The target is a bacterial DUF4411 family protein, or possibly one domain of it.

Target sequence: MLYLIDANSIIDAKDLYYVIDRVPEFWEWLVHHGQAGRLKIPAENFEEISPGPDKKDPFYIWRKDAATAESLVLSEDADTTLVQHVLDRGYAKNLTDDELIIIGKDPFLIAYALSGKERVVVTSEKSKPKAQRKNRKIPDVCNDLGVRWITPFQLNIELDFKTNWKK

Starting nanobody, numbered sequentially along the chain: QVQLQESGGGLVQAGGSLRLSCAASGSTVSSNNMGWYRQAPGKQRELVAAIYKSGSTFYANSVKGRFTISRDNAANTVYLQMNSLKPEDTAVYYCNVHVSLDDYGSTQYWGQGTQVTVSS

The predicted pose of the binder on its target:
Amino acid sequence: MLYLIDANSIIDAKDLYYVIDRVPEFWEWLVHHGQAGRLKIPAENFEEISPGPDKKDPFYIWRKDAATAESLVLSEDADTTLVQHVLDRGYAKNLTDDELIIIGKDPFLIAYALSGKERVVVTSEKSKPKAQRKNRKIPDVCNDLGVRWITPFQLNIELDFKTNWKK
Amino acid sequence: QVQLQESGGGLVQAGGSLRLSCAASGSTVSSNNMGWYRQAPGKQRELVAAIYKSGSTFYANSVKGRFTISRDNAANTVYLQMNSLKPEDTAVYYCNVHVSLDDYGSTQYWGQGTQVTVSS
Repeated sequence: MLYLIDANSIIDAKDLYYVIDRVPEFWEWLVHHGQAGRLKIPAENFEEISPGPDKKDPFYIWRKDAATAESLVLSEDADTTLVQHVLDRGYAKNLTDDELIIIGKDPFLIAYALSGKERVVVTSEKSKPKAQRKNRKIPDVCNDLGVRWITPFQLNIELDFKTNWKK
Repeated sequence: QVQLQESGGGLVQAGGSLRLSCAASGSTVSSNNMGWYRQAPGKQRELVAAIYKSGSTFYANSVKGRFTISRDNAANTVYLQMNSLKPEDTAVYYCNVHVSLDDYGSTQYWGQGTQVTVSS
């Protein structure tokens, strides 16, 4: 089982749920599972996670630590045929350049999940089944392509996150 | 409870044909997206083919024109017709079904796999 996390799930953890000054255990737990090969962030999505401007911020330090990237970044090249399939079936055919900019790197995340057996997309995005083209949401695209997806809260359950997980 | 049972694997000479079957219970093949993956020893697993609820299909470039995915709704079974087989098609083939669980996620069910061996 390989869990692939979207950028927004990390950003929400950073800003809302597991602020690193208050819940450092979550960030150590991510790196631990990354080292074990259970949890990865595709390189395209990892690049979307800004460290922020303050070099003394503990999140900046975590994000810029070479051990973080080495542990968590998926070391695969994207399958361009699968990326195109995700765009065409999940979003729309003949997407404009402006639409592609808005969609961003989500098609890569989903294509990485398609390229292997037992891969799971982790996303905090909310389903909007009637959204079209560039406005399609990751859960809905995953459902259309037969990709398993879960919330970050379900990820915590499946990998047993607790604040005392090291003890 | 969803269960998938693959069959039809075996040993075949290069250029030959095999038909894989994936019989489902506890889920309806016409109502869900289904697919075939394969994994050769020491290789990464790959998506081979998919059939979607709409009836549309996907094929990996390595199998286009040689493999055909289909379903029989009355038998609740998905097939993979494999023609012009090559030694590089040697792998364990896995069937899967994707099931949406509403706004809280989705899940997949997998068969145990069937071995395909293509001799040169």

Every structure and binding effect described here was predicted by computation, and none was measured.

The first mutant was Q108T, in the binder's CDR3. Q108 hydrogen-bonded to the backbone of target G146 and lay against target R148, both in a loop. Computed binding stayed about level, and the starting design remained the running best. Threonine kept the contact with R148 but lost the hydrogen bond, which suggested that this bond was dispensable.

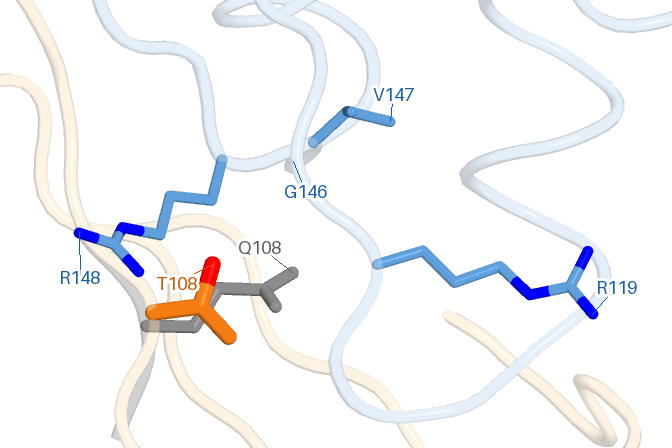
Q108T near target R119, G146, V147 and R148, with the old side chain in gray, the new one in orange and target residues in blue. Here and below, any dashes link polar atoms that lie close in one sampled model; a bond that most other predictions lack is treated as absent in the text.

N33Y changed a CDR1 asparagine that hydrogen-bonded to the backbone of target N143 and D144, near the end of a helix. The swap was predicted to weaken binding greatly and was dropped. The mutant could not be placed reliably on the target, so its contacts were unknown. A tyrosine ring was probably too large for a spot where a short amide had reached the main chain.

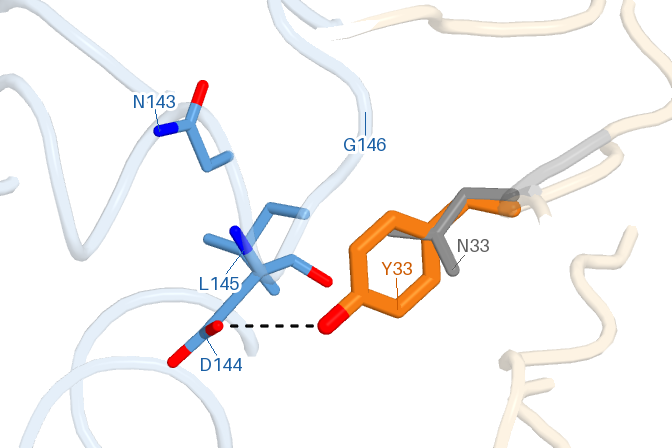
N33Y beside target N143, D144, L145 and G146.

In CDR2, S56D replaced a serine that hydrogen-bonded to R89, on a target helix. The result was a predicted gain, and this mutant became the running best. Aspartate formed a salt bridge with the same arginine. A carboxylate can accept hydrogen bonds while also complementing a positive charge, which likely made it a better partner than a neutral hydroxyl.

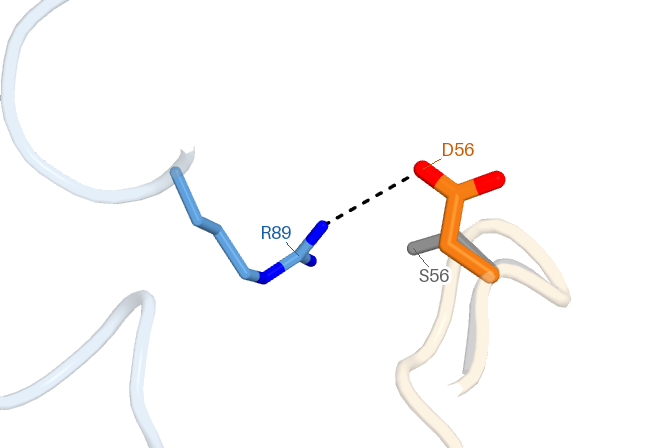
S56D with target R89.

Y52I altered another CDR2 residue. The tyrosine hydrogen-bonded to target H85 and rested against target H85, R89 and L145. This mutant was predicted to bind far worse and was set aside. No trustworthy binding arrangement emerged for it. Isoleucine is hydrophobic, but it has neither a broad, flat ring nor a hydroxyl, and this helical surface may have needed both.

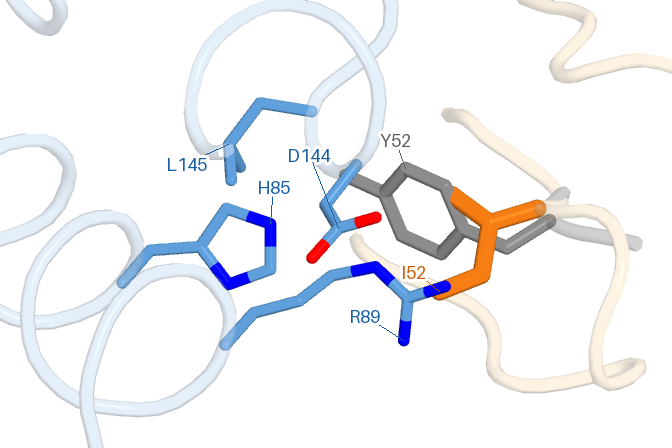
Y52I laid onto the earlier design's pose, with target H85, R89, D144 and L145.

D102I came next, at a CDR3 aspartate that only grazed target W149. Computed binding went down sharply, and the aspartate was kept. Isoleucine made no consistent contact with the target, and the loss of so faint a touch did not explain the outcome. Aspartate often supports turns, so a branched hydrophobic replacement may have disturbed the shape of the binder's loop.

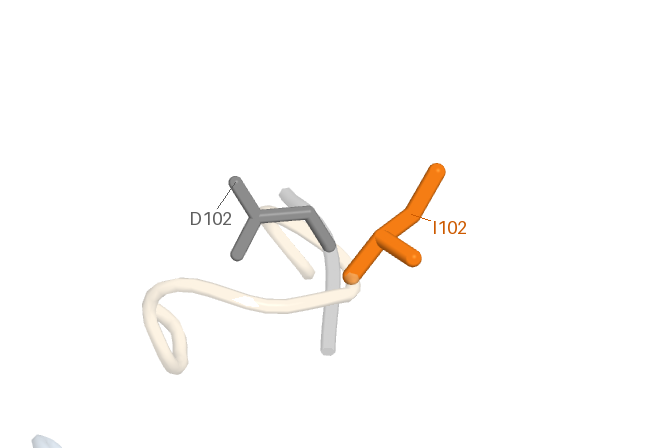
D102I, with no target residue close enough to be drawn.

D103Q changed the neighboring CDR3 aspartate, which also just brushed target W149. It was predicted to strengthen binding, making S56D+D103Q the running best. Glutamine touched target W149 and T151 only lightly, too little to account for the gain. Removing a negative charge may have helped CDR3 settle against the target, but that remained an inference.

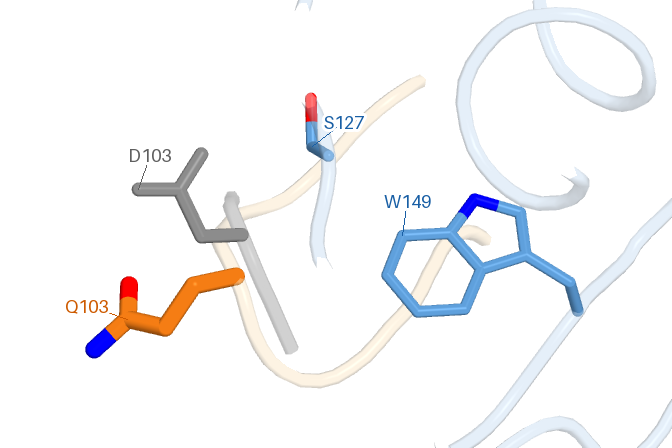
D103Q near target S127 and W149.

S106M replaced a CDR3 serine closely tied to the target's loop. Its hydroxyl hydrogen-bonded to the backbone of target V147 and W149, while its own backbone bonded to target R148 and to the main chain of W149. The swap brought a large predicted loss and was discarded. The modelled complex was too uncertain to read. Methionine lacks the hydroxyl, and its length probably kept the two backbones from approaching each other.

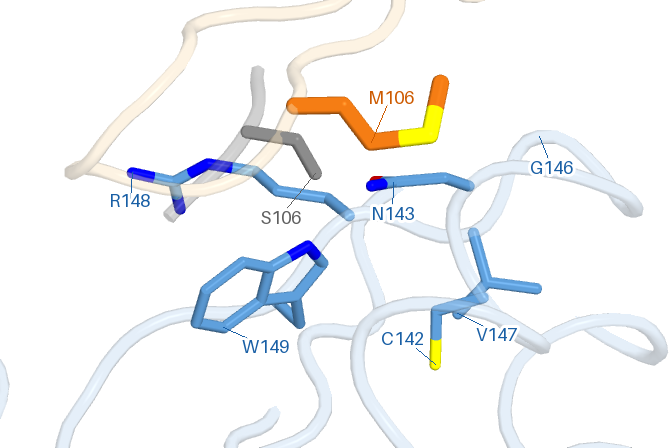
S106M among target C142, N143, G146, V147, R148 and W149.

Y104Q changed a CDR3 tyrosine that, in the running best, leaned on target T151 and shared a main-chain hydrogen bond with it. This mutant ranked far worse for predicted binding and was not kept. Glutamine only skimmed target W149 and T151, and a salt bridge between binder R45 and target E118 also disappeared. Any of these side chains leaves the backbone groups available, so the lost main-chain bond suggested that the ring had helped hold the loop in position.

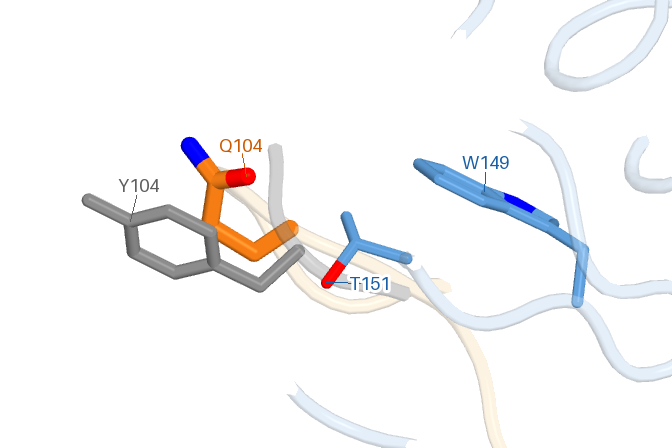
Y104Q with target W149 and T151.

D56E lengthened the binder's acidic CDR2 side chain, which formed the salt bridge with target R89. Predicted binding was essentially unchanged, and aspartate stayed in the running best. Glutamate made the same salt bridge. The charge seemed to matter more than the exact reach, plausibly because a long, flexible arginine can adjust to either partner.

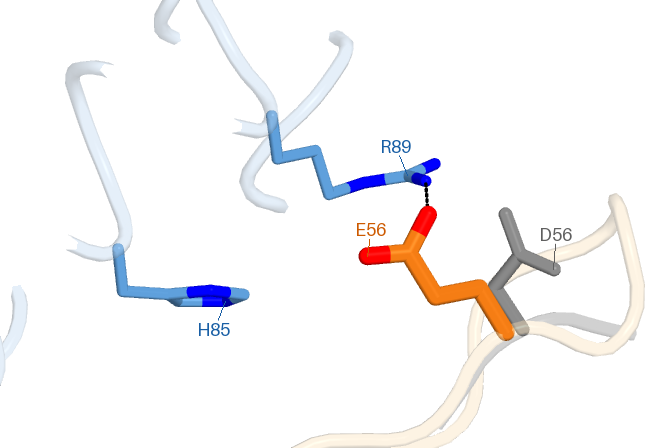
D56E with target H85 and R89.

Q108I returned to the CDR3 glutamine that bonded to the backbone of target G146 and lay along target R148. The swap was predicted to weaken binding, so glutamine remained. Isoleucine contacted target V147 and R148 but made no hydrogen bond. Threonine had lost that bond too without a penalty, so its absence was an incomplete explanation. A bulkier, wholly nonpolar branched side chain may have suited this partly polar surface less well.

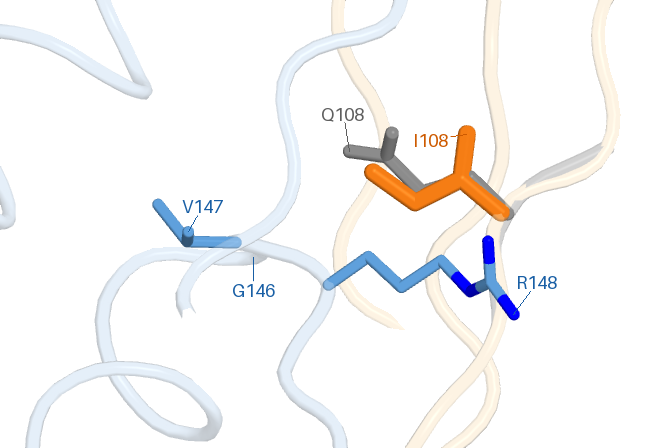
Q108I beside target G146, V147 and R148.

N33S shortened the CDR1 residue that hydrogen-bonded to the backbone of target N143 and D144. Computed binding went down, and the swap was not carried forward. Serine made only glancing contact with target N143, D144 and G146. Elsewhere, binder D56 came to rest against target R89, while binder Y52 lost its contact with that arginine. Serine was probably too short to bond as asparagine had. Together with the tyrosine mutant, this pointed to a site needing a polar group of the right size.

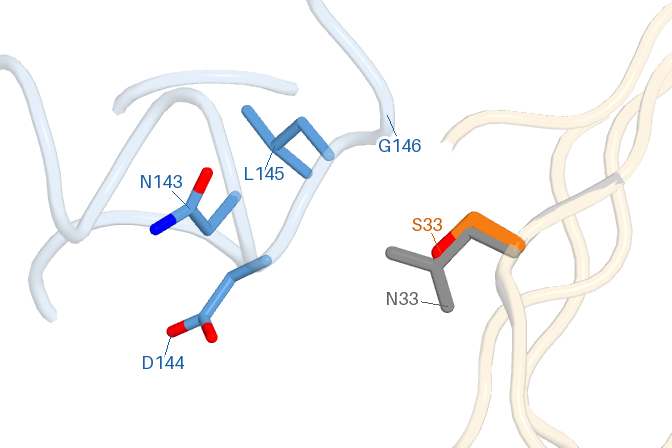
N33S beside target N143, D144, L145 and G146.

Y104N put a small amide in place of the CDR3 ring that lay against target T151, where the two backbones also hydrogen-bonded. The mutant was predicted to bind worse, and tyrosine was retained. Asparagine brushed target W149, I150 and T151 without preserving the main-chain bond. As with glutamine, an amide seemed unable to supply the ring's support, although the contacts did not show why this loss was smaller.

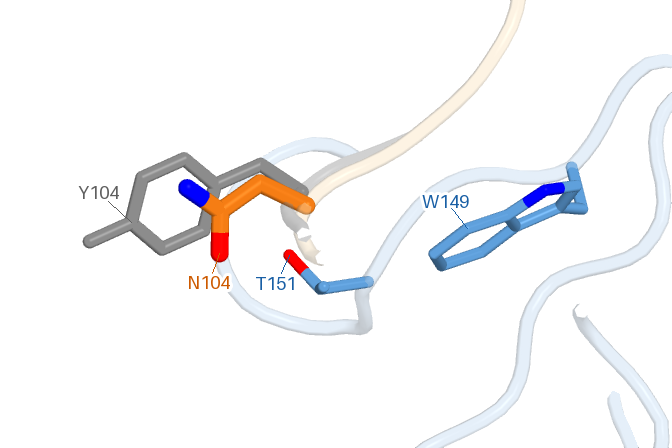
Y104N with target W149 and T151.

Q108N trimmed one methylene group from the binder glutamine that bonded to target G146 and rested on target R148. It produced a large predicted loss and was left behind. Asparagine kept the hydrogen bond to the G146 backbone but lost the contact with R148, the reverse of what threonine had done. Contact with the arginine therefore seemed to matter more than the bond, though isoleucine had shown that contact alone was not enough.

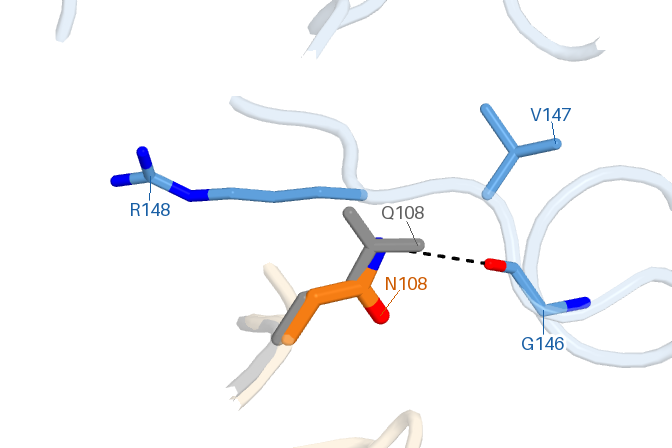
Q108N beside target G146, V147 and R148.

S106L placed leucine at the CDR3 serine whose hydroxyl and backbone hydrogen-bonded along target V147, R148 and W149. Computed binding fell steeply, and the serine stayed. As with methionine, no dependable placement on the target was found. Both replacements were larger and nonpolar, consistent with a tight site that needed a small hydrogen-bonding group. These mutants could not separate the cost of added bulk from that of the missing hydroxyl.

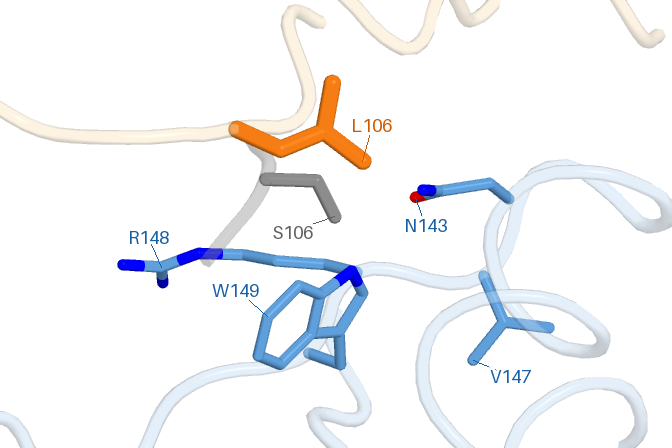
S106L laid onto the earlier design's pose, with target N143, V147, R148 and W149.

Y104L exchanged the CDR3 tyrosine, with its side-chain contact and backbone bond to target T151, for an aliphatic residue. It was predicted to weaken binding greatly and was not adopted. Leucine left T151 and only grazed target W149. Binder S100 lost its hydrogen bond to target N143, while binder Q44 gained one to target E76. Neither amides nor leucine had preserved the T151 contacts, suggesting that tyrosine's size and shape counted for more than polarity or hydrophobicity alone.

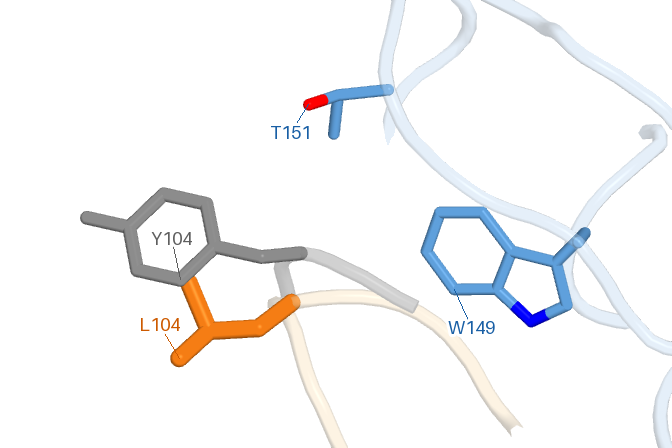
Y104L with target W149 and T151.

D56S restored the original CDR2 serine in place of the aspartate paired with target R89, while keeping binder Q103. This mutant was predicted to bind far worse, so the running best stood. The salt bridge gave way to an ordinary hydrogen bond with R89, supporting the inference that negative charge was valuable here. The contacts did not explain why this loss was larger than the earlier gain from the opposite swap.

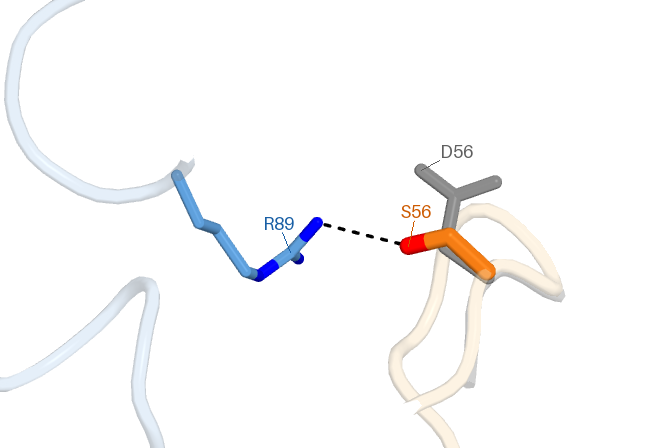
D56S with target R89.

The best design overall was S56D+D103Q. It was predicted to bind far better than the starting nanobody, and its interface was modelled with confidence.

Final sequence: QVQLQESGGGLVQAGGSLRLSCAASGSTVSSNNMGWYRQAPGKQRELVAAIYKSGDTFYANSVKGRFTISRDNAANTVYLQMNSLKPEDTAVYYCNVHVSLDQYGSTQYWGQGTQVTVSS

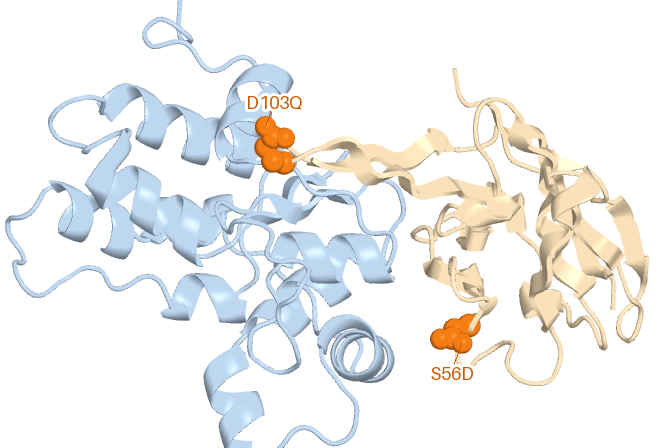
The whole final complex, with the target in pale blue, the binder in pale orange and the side chains that differ from the start as orange spheres.

Against the target helix bearing H85 and R89, the predictions favored an acidic residue at binder position 56, either aspartate or glutamate, and tyrosine at 52. At the backbone of target N143 and D144, they favored asparagine at binder position 33 over both a shorter and a bulkier side chain.

Along the target loop from G146 to T151, the predictions favored a small serine at binder position 106 and tyrosine at 104. Binder position 108 did best with glutamine or threonine, polar residues that stayed against target R148. At the edge of the interface, aspartate was preferred to isoleucine at binder 102 and glutamine to aspartate at binder 103, for reasons the contacts left open.

Other binder residues contributed to the modelled interface but were never varied. Y37, R45, Y94 and W110 covered the target patch around K117, F58 and N61 met the target helix near T81, and H98 and S100 met target N143 and its surroundings.

The swaps to avoid, according to the predictions, were those that removed the charge facing target R89, gave up the binder's tyrosine at 52 or 104, pulled binder 108 away from target R148, or put bulky side chains where small polar ones met the target's backbone. Aliphatic replacements were predicted to weaken binding everywhere they were tried.